The binder covers one side of KhpA, an RNA-binding protein from Chloroflexota: the N-terminal helix, the largely acidic loop after it, and the adjoining strands.

Target: MERIQEFVEYIVKSLVSDHEHVLINVSEEHNTVRVNVNVAQEDIGRVIGRKGRTVNSIRSLLRVLGAESGMRVELDIE

Starting antibody Fv: VH: QVQLQQSDAELVKPGASVKISCKASGYNFTRYYIHWVKQKPEQGLEWIGYITMSSGRAKYNEKFKGKATLTADKSSSTAYMQLNSLTSEDSAVYFCKMYPPQYWGQGTTLTVSS VL: DIVMTQSQKFMSTSLGNRVSVTCKASQNVFSSLAWFQQKPGQSPKTLIYSAKKRKSGVPDRFTGSGSGTDFTLTINNVQSEDLAEYFCQQGFSPPETFGGGTKLEIK

Modelled complex:
């Protein structure tokens, strides 16, 4: 769980212009790790990327990280 | 207006533990971090770590692992830092800082004296 | 650890002048850089966040610039209340390290 938050935090902080409004909240229930990412409105597009390619790449890497711990990882951008 | 109120100054003996509190008021959201910072005049500012108030999860500067323990009481909007096995090197002013948005507590002076 | 270097430990100036406080990171911190003001016996006060964004209530004579590794806090039209120490801090990668500080003296 710490590795997942560190990974998402690093990537999101690298993509946004308004660092002040970045908040990463990670929770676990059953075998699912839920990662909730808040960013400033102007930064949502940077995190999602063209046709969702950036956020889906992040999800793909999170899937690998979760699988090594037997956990499903879900990512929400708000 | 958002305010972070820290607990009063402490004078303690070496080897003891202390628990410093940081209470947030005037802010209705629970999604923020509380960061802790140590300040000694000759060493400047050192980042100790943060706690995520909504989850209670903490991240530590490796230098302070084993020295500091961060906890949170979400229902009272209060974060705590416990410092263990105190020595004179732990004498400092300790600040809490909310993020986001950024607000600083007033500081808590810890004096470790035999 | 990312080392934050403020090469100017002390600066002296006169009222109305313009001063620049510099901060250099040992590796890329993007725009994850904040500037704080601290007066003797007080807690720090946030002036600038995200390298260039001024916090609400901070006079517009304080401006931040830079990105990546090189950052500057500029104080235009220095006032007597600007007598303080100024610190930078990177928020990109834990530990979220501080610069050593720059003390501004007003003649």
């Amino acid at each position: 769980m710490e590795r997942i938050q560190e990974f998402v935090e690093y990537i999101v902080k690298s993509l946004v212009s308004d660092h002040e409004h970045v908040l990463i909240n990670v929770s676990e229930e059953h075998n699912t790790v839920r990662v909730n990412v808040n960013v400033a409105q102007e930064d949502i597009g940077r995190v999602i990327g063209r046709k969702g390619r950036t956020v889906n790449s992040i999800r793909s890497l999170l899937r690998v990280l979760g699988a090594e711990s037997g956990m499903r990882v879900e990512l929400d951008i708000e | 207006q958002v305010q972070l109120q820290q607990s009063d100054a402490e004078l303690v003996k070496p080897g003891a533990s202390v628990k410093i509190s940081c209470k947030a008021s005037g802010y209705n959201f629970t999604r923020y971090y509380i960061h802790w910072v140590k300040q000694k005049p000759e060493q400047g500012l050192e980042w100790i770590g943060y706690i995520t108030m909504s989850s209670g999860r903490a991240k530590y500067n490796e230098k302070f692992k084993g020295k500091a323990t961060l906890t949170a009481d979400k229902s009272s909007s209060t974060a705590y830092m416990q410092l263990n096995s105190l020595t004179s090197e732990d004498s400092a002013v300790y600040f809490c800082k909310m993020y986001p948005p950024q607000y600083w507590g007033q500081g808590t002076t810890l004096t470790v004296s035999s | 650890d990312i080392v934050m270097t403020q090469s100017q430990k002390f600066m002296s100036t006169s009222l109305g002048n313009r001063v620049s406080v510099t901060c250099k990171a040992s590796q890329n911190v993007f725009s994850s850089l904040a500037w704080f003001q601290q007066k003797p016996g007080q807690s720090p006060k946030t002036l600038i966040y995200s390298a260039k964004k001024r916090k609400s209530g901070v006079p517009d004579r304080f401006t931040g610039s830079g990105s990546g590794t090189d950052f500057t806090l500029t104080i235009n039209n220095v006032q007597s209340e600007d007598l303080a120490e100024y610190f930078c801090q990177q928020g990109f990668s834990p530990p979220e390290t501080f610069g050593g500080g720059t003390k501004l003296e007003i003649k």

Every structure and effect on binding here is presumably a reasonable guess by a structure predictor, and none has been measured. Numbering is sequential along each chain, not an antibody scheme. Binder residues are tagged VH or VL, and untagged residues are the target's. Each variant is built on and compared with the incumbent, the best design so far.

## Variant 1: VL F92R

VL F92, in CDR-L3, rests against Y10, K13 and S14 on the helix. Swapping it for arginine is predicted to weaken binding, so the starting design stays. No reliable pose emerges, but a positive charge beside K13 is plausibly a poor substitute for a nonpolar ring.

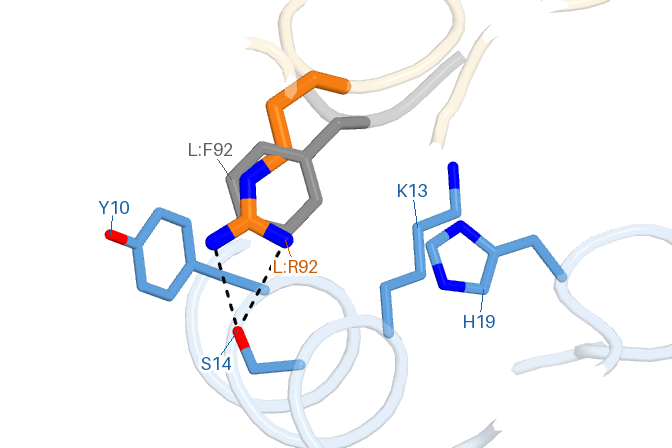
VL F92R near Y10, K13 and S14, with the old side chain gray, the new one orange and target residues blue. These views use one predicted model apiece and draw its polar contacts as dashes; the description keeps to bonds found in a majority of the models.

## Variant 2: VH S55T, VH R57Y, VL S32A

In CDR-H2, VH S55 grazes N25 and V26, and VH R57 lies against M1. VL S32 packs and hydrogen-bonds with H19. Predicted affinity increases, making this the incumbent. VH T55 now packs against N25, VH Y57 meets Q5, and VL A32 keeps the H19 packing without the hydrogen bond. Closer CDR-H2 packing may help, though no swap can be credited alone.

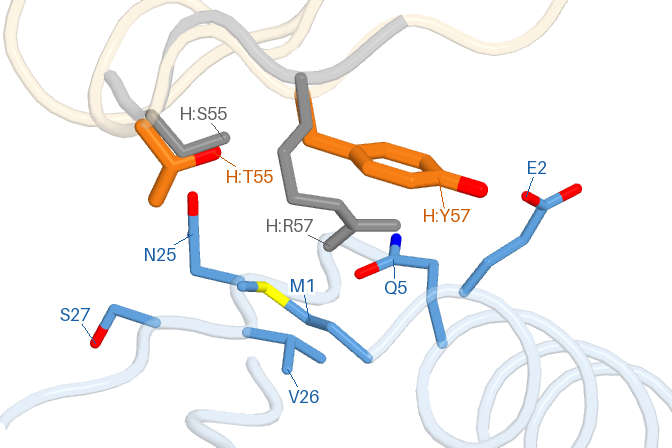
VH R57Y and VH S55T beside M1, Q5, N25 and V26.

## Variant 3: VH Y32V, VH Y33S, VL K53L

VH Y32 hardly reaches L23, while VH Y33 packs against it and hydrogen-bonds to the I24 backbone. VL K53 forms salt bridges with D18 and E42. The predicted effect is strongly negative, and the swaps are dropped. Without a trustworthy pose, I can only suspect that giving up strand packing and charge pairing together is too costly.

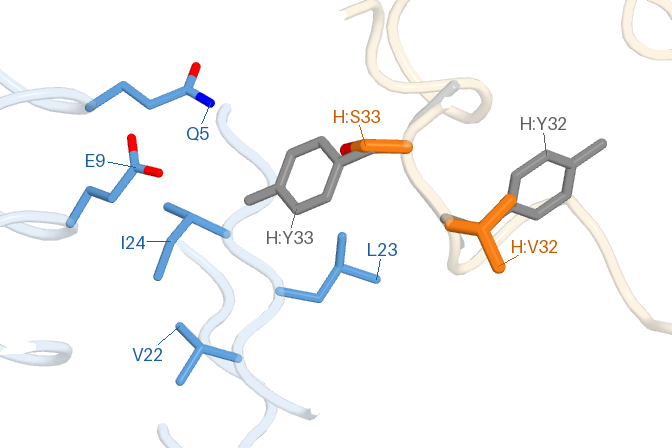
VH Y33S and VH Y32V near V22, L23 and I24.

## Variant 4: VH Y99Q

VH Y99, in CDR-H3, packs against E20 and hydrogen-bonds to the backbone of H19 and E20. Glutamine is predicted to strengthen binding greatly and is carried forward. It keeps both E20 interactions and loses the H19 bond, while VL S50 gains a hydrogen bond to D18. A slimmer, flexible polar side chain may let the loop settle better between the chains.

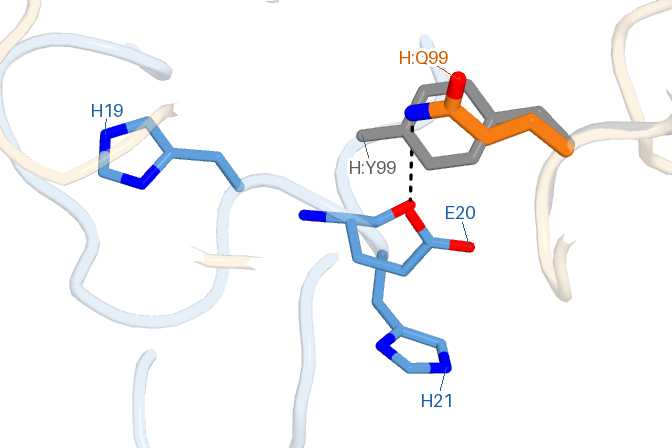
VH Y99Q beside H19, E20 and H21.

## Variant 5: VH S54L

VH S54 hydrogen-bonds to N25 on the strand. With leucine, predicted affinity increases, giving a new incumbent. Packing against N25 replaces the bond, and VL S50 also packs against D18. An exposed hydrogen bond competes with water, so covering the surface may be worth more here.

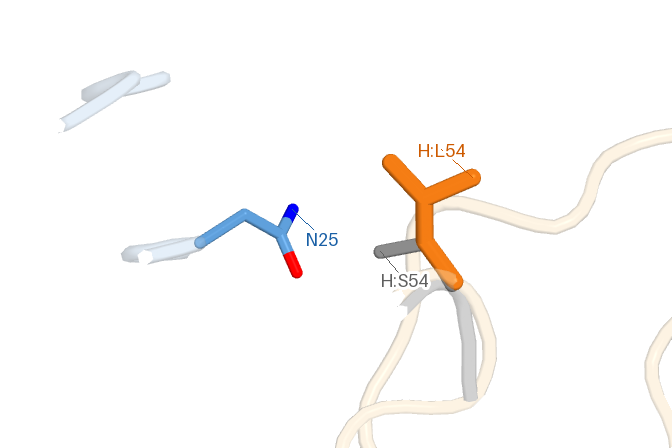
VH S54L next to N25.

## Variant 6: VH R31K

VH R31, in CDR-H1, packs against L23, hydrogen-bonds to N38 and pairs with E78. Lysine leaves predicted affinity essentially unchanged, and arginine stays. The packing and salt bridge survive, which suggests that a long cationic side chain matters more than the lost N38 bond.

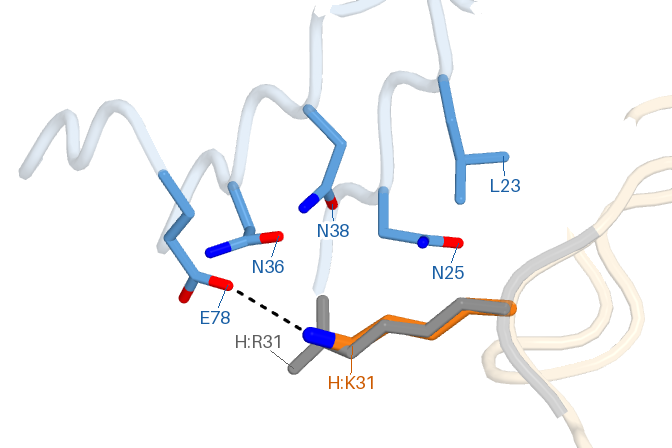
VH R31K with L23, N38 and E78.

## Variant 7: VL G91D

VL G91 hydrogen-bonds to K13 through its backbone. The predicted effect of aspartate is negative, so glycine remains. The K13 bond persists and VL F92 gains S14, but VH Q102 loses a hydrogen bond to E20 and VL S50 lets go of D18. Added bulk and negative charge probably disturb the acidic loop's fit.

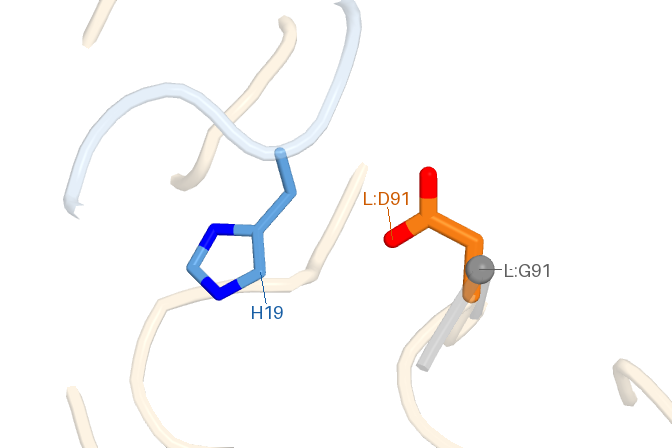
VL G91D near H19.

## Variant 8: VL F92D

In the incumbent, VL F92 packs against Y10 and K13. Predicted affinity decreases sharply with aspartate, which is discarded. It only brushes K13 and H19, and contacts with S14, D18 and E20 slip elsewhere. No salt bridge forms, so this spot seems to use K13 as a packing surface more than as a charge.

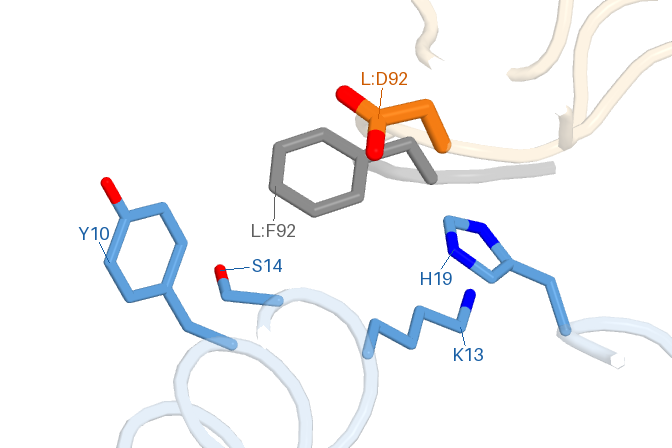
VL F92D among Y10, K13, S14 and H19.

## Variant 9: VH Y57L, VL Y49V, VL F92M

VH Y57 touches Q5, framework residue VL Y49 lies against E20 and H21, and VL F92 covers Y10 and K13. The predicted effect is about neutral, and the incumbent holds. VH L57 reaches M1 and Q5, VL V49 keeps only E20, and VL M92 covers Y10, K13 and S14. Nonpolar substitutes seem tolerable, although gains and losses could be cancelling.

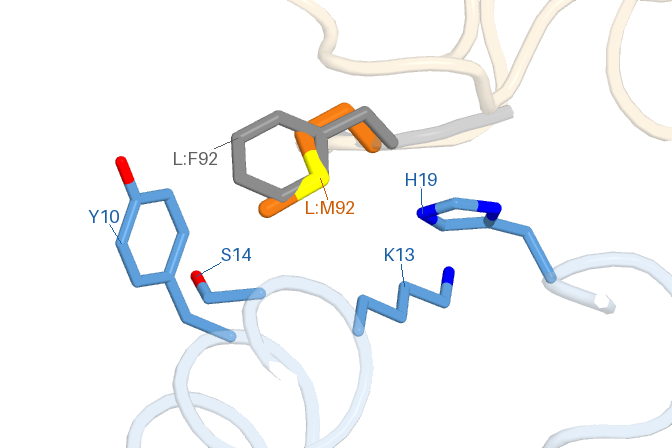
VL F92M against Y10, K13 and S14.

## Variant 10: VH Y33S

VH Y33 now hydrogen-bonds to E9 as well as holding L23 and the I24 backbone. Taken alone, this swap is predicted to weaken binding and is not kept. Serine scarcely reaches L23 and makes neither bond, and VH R31 also loses L23. Tyrosine's length apparently lets it span helix and strand.

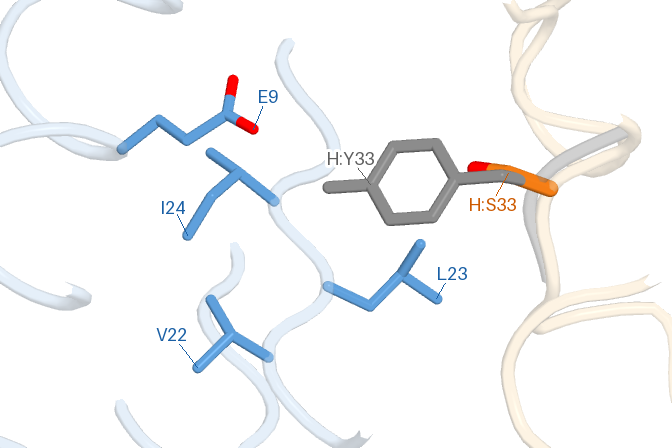
VH Y33S with E9, L23 and I24.

## Variant 11: VL F92W

Tryptophan replaces the ring that covers Y10 and K13. Predicted affinity decreases, and phenylalanine stays. VL W92 packs against K13 and H19 and makes a backbone hydrogen bond to K13, but misses Y10. The salt bridge from VL E96 to K13 also goes. The larger ring may not fit the same niche.

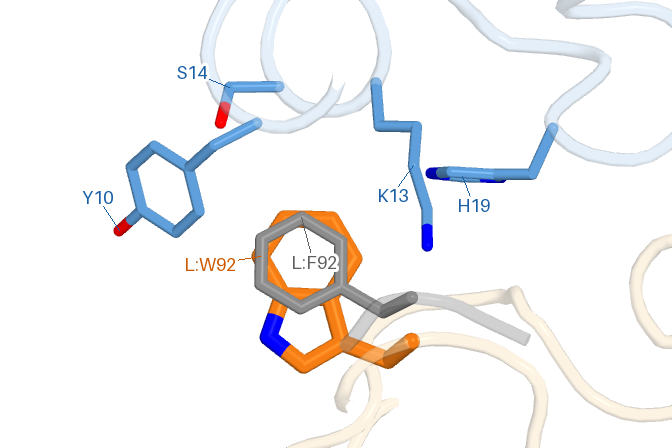
VL F92W beside Y10, K13 and H19.

## Variant 12: VL S50A, VL K53W

Both CDR-L2 residues contact D18. VL S50 hydrogen-bonds to it and to the H19 and E20 backbone, while VL K53 forms salt bridges with D18 and E42. The pair is predicted to weaken binding severely and is dropped. No dependable pose results, but losing both a hydroxyl and a positive charge likely leaves this acidic patch short of partners.

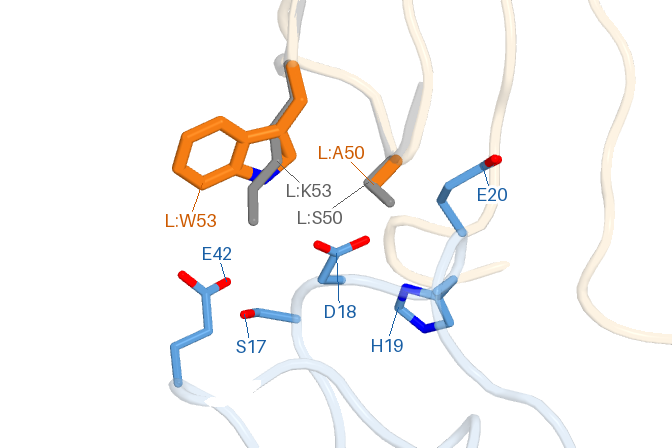
VL K53W and VL S50A, laid onto the incumbent's pose, near D18, H19, E20 and E42.

## Variant 13: VL F30R, VL E96Y

VL F30, in CDR-L1, rests on S14, and VL E96, in CDR-L3, pairs with K13. The predicted effect is positive, and both swaps enter the incumbent. VL R30 only skims the helix and H19, whereas VL Y96 hydrogen-bonds to E9 and K13. Farther off, VH T55 gains S27 and VH K65 pairs with E2, while a few other contacts lapse. A more positive binder may suit this acidic face, but the swaps' shares can't be separated.

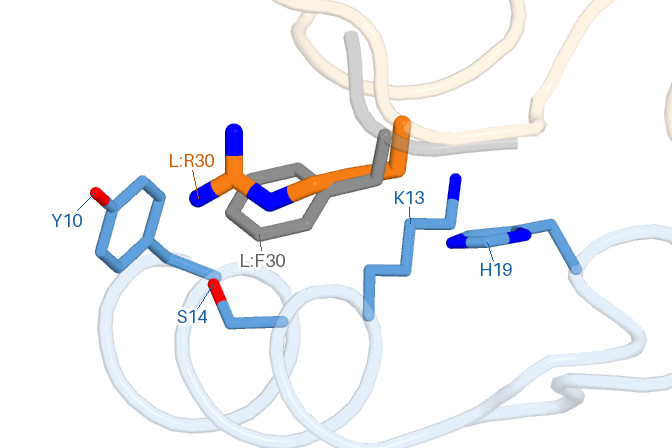
VL F30R near Y10, K13, S14 and H19.

## Variant 14: VH Y57D

VH Y57 now lies across M1 and Q5. Aspartate is predicted to weaken binding greatly, so tyrosine stays. VH D57 just grazes V26, and VH T55 loses V26 and S27. A short acid probably cannot cover the start of the helix, and nearby E2 may repel it.

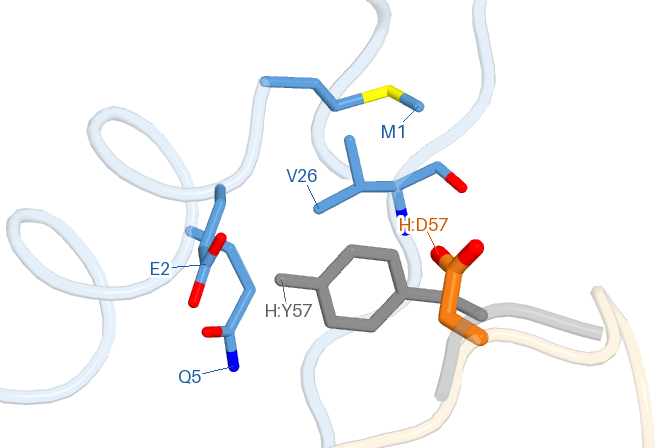
VH Y57D with M1, E2, Q5 and V26.

## Variant 15: VL F92G

This swap removes the side chain covering Y10 and K13 altogether. Predicted affinity decreases, leaving the incumbent in place. Glycine makes only marginal contact with K13, and VH T55 again loses V26 and S27. New contacts with E2, E9 and S17 apparently don't compensate for the missing packing.

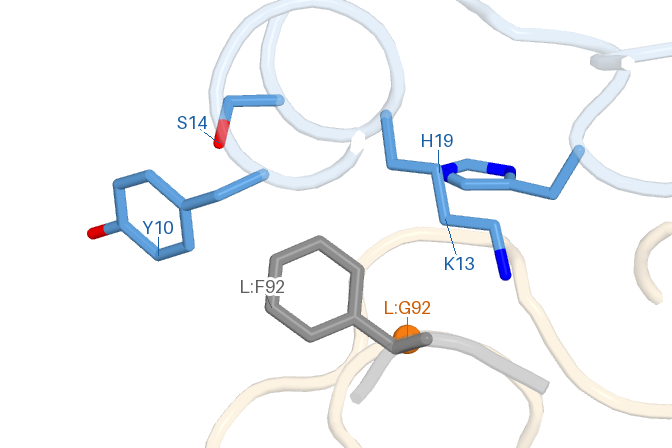
VL F92G by Y10, K13 and S14.

## Variant 16: VH L54V, VH Y57K, VL R30S

VH L54 packs against N25 and VH Y57 against M1 and Q5, while VL R30 touches the target only lightly. The predicted effect is strongly negative, and none of the swaps is kept. VL S30 gains a hydrogen bond to H19, but VH V54 and VH K57 barely reach the strand, and VH T55 loses V26 and S27. Loosened CDR-H2 packing is a likely cause, though no single swap can be blamed.

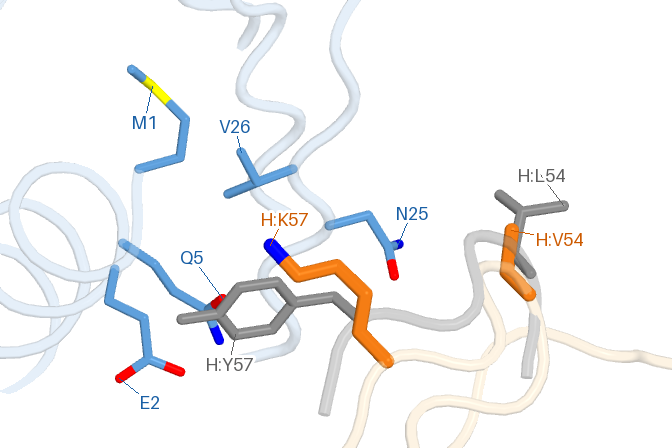
VH Y57K and VH L54V near M1, Q5, N25 and V26.

## Variant 17: VH Y57K, VL F92Y

These two rings cover the helix, VH Y57 at M1 and Q5 and VL F92 at Y10 and K13. Predicted affinity decreases steeply, and the incumbent stands. There is no credible pose to explain why. VH K57 also features in the previous variant, but the added hydroxyl of VL Y92 could contribute too.

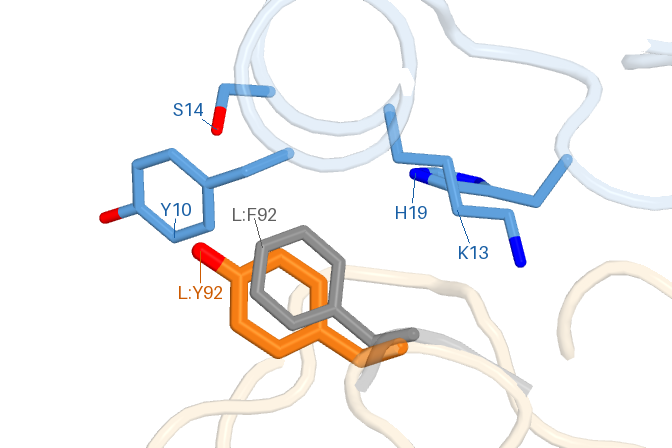
VL F92Y, laid onto the incumbent's pose, near Y10, K13 and S14.

## The final design

Variant 13 is the overall best, with a confidently modelled interface and predicted affinity far above the start. It carries VH S54L, S55T, R57Y and Y99Q, plus VL F30R, S32A and E96Y.

Final sequence: VH: QVQLQQSDAELVKPGASVKISCKASGYNFTRYYIHWVKQKPEQGLEWIGYITMLTGYAKYNEKFKGKATLTADKSSSTAYMQLNSLTSEDSAVYFCKMQPPQYWGQGTTLTVSS VL: DIVMTQSQKFMSTSLGNRVSVTCKASQNVRSALAWFQQKPGQSPKTLIYSAKKRKSGVPDRFTGSGSGTDFTLTINNVQSEDLAEYFCQQGFSPPYTFGGGTKLEIK

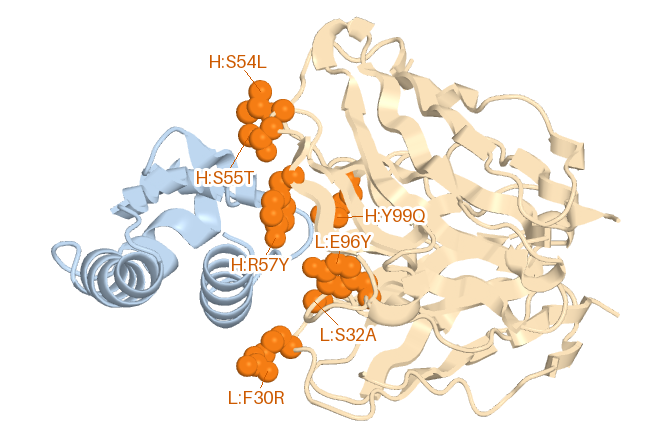
The final complex, target pale blue and binder pale orange, with side chains that differ from the start as orange spheres.

## What this target wants

On the helix, the predictions favor uncharged packing: tyrosine at VH 57 over M1 and Q5, and phenylalanine at VL 92 over Y10 and K13. Leucine and methionine, respectively, look tolerable, though only tried together. Tyrosine at VL 96 adds hydrogen bonds to E9 and K13.

Along the strands, they favor tyrosine at VH 33, leucine at VH 54, threonine at VH 55 as part of a combined change, and arginine or lysine at VH 31 facing E78. The acidic loop appears to want polar partners: glutamine at VH 99, serine at VL 50 and lysine at VL 53, although the last two were never changed alone.

The predictions argue against charge at VH 57 or VL 92, glycine or tryptophan at VL 92, aspartate at VL 91, shortening VH 33, and stripping the polar groups from CDR-L2.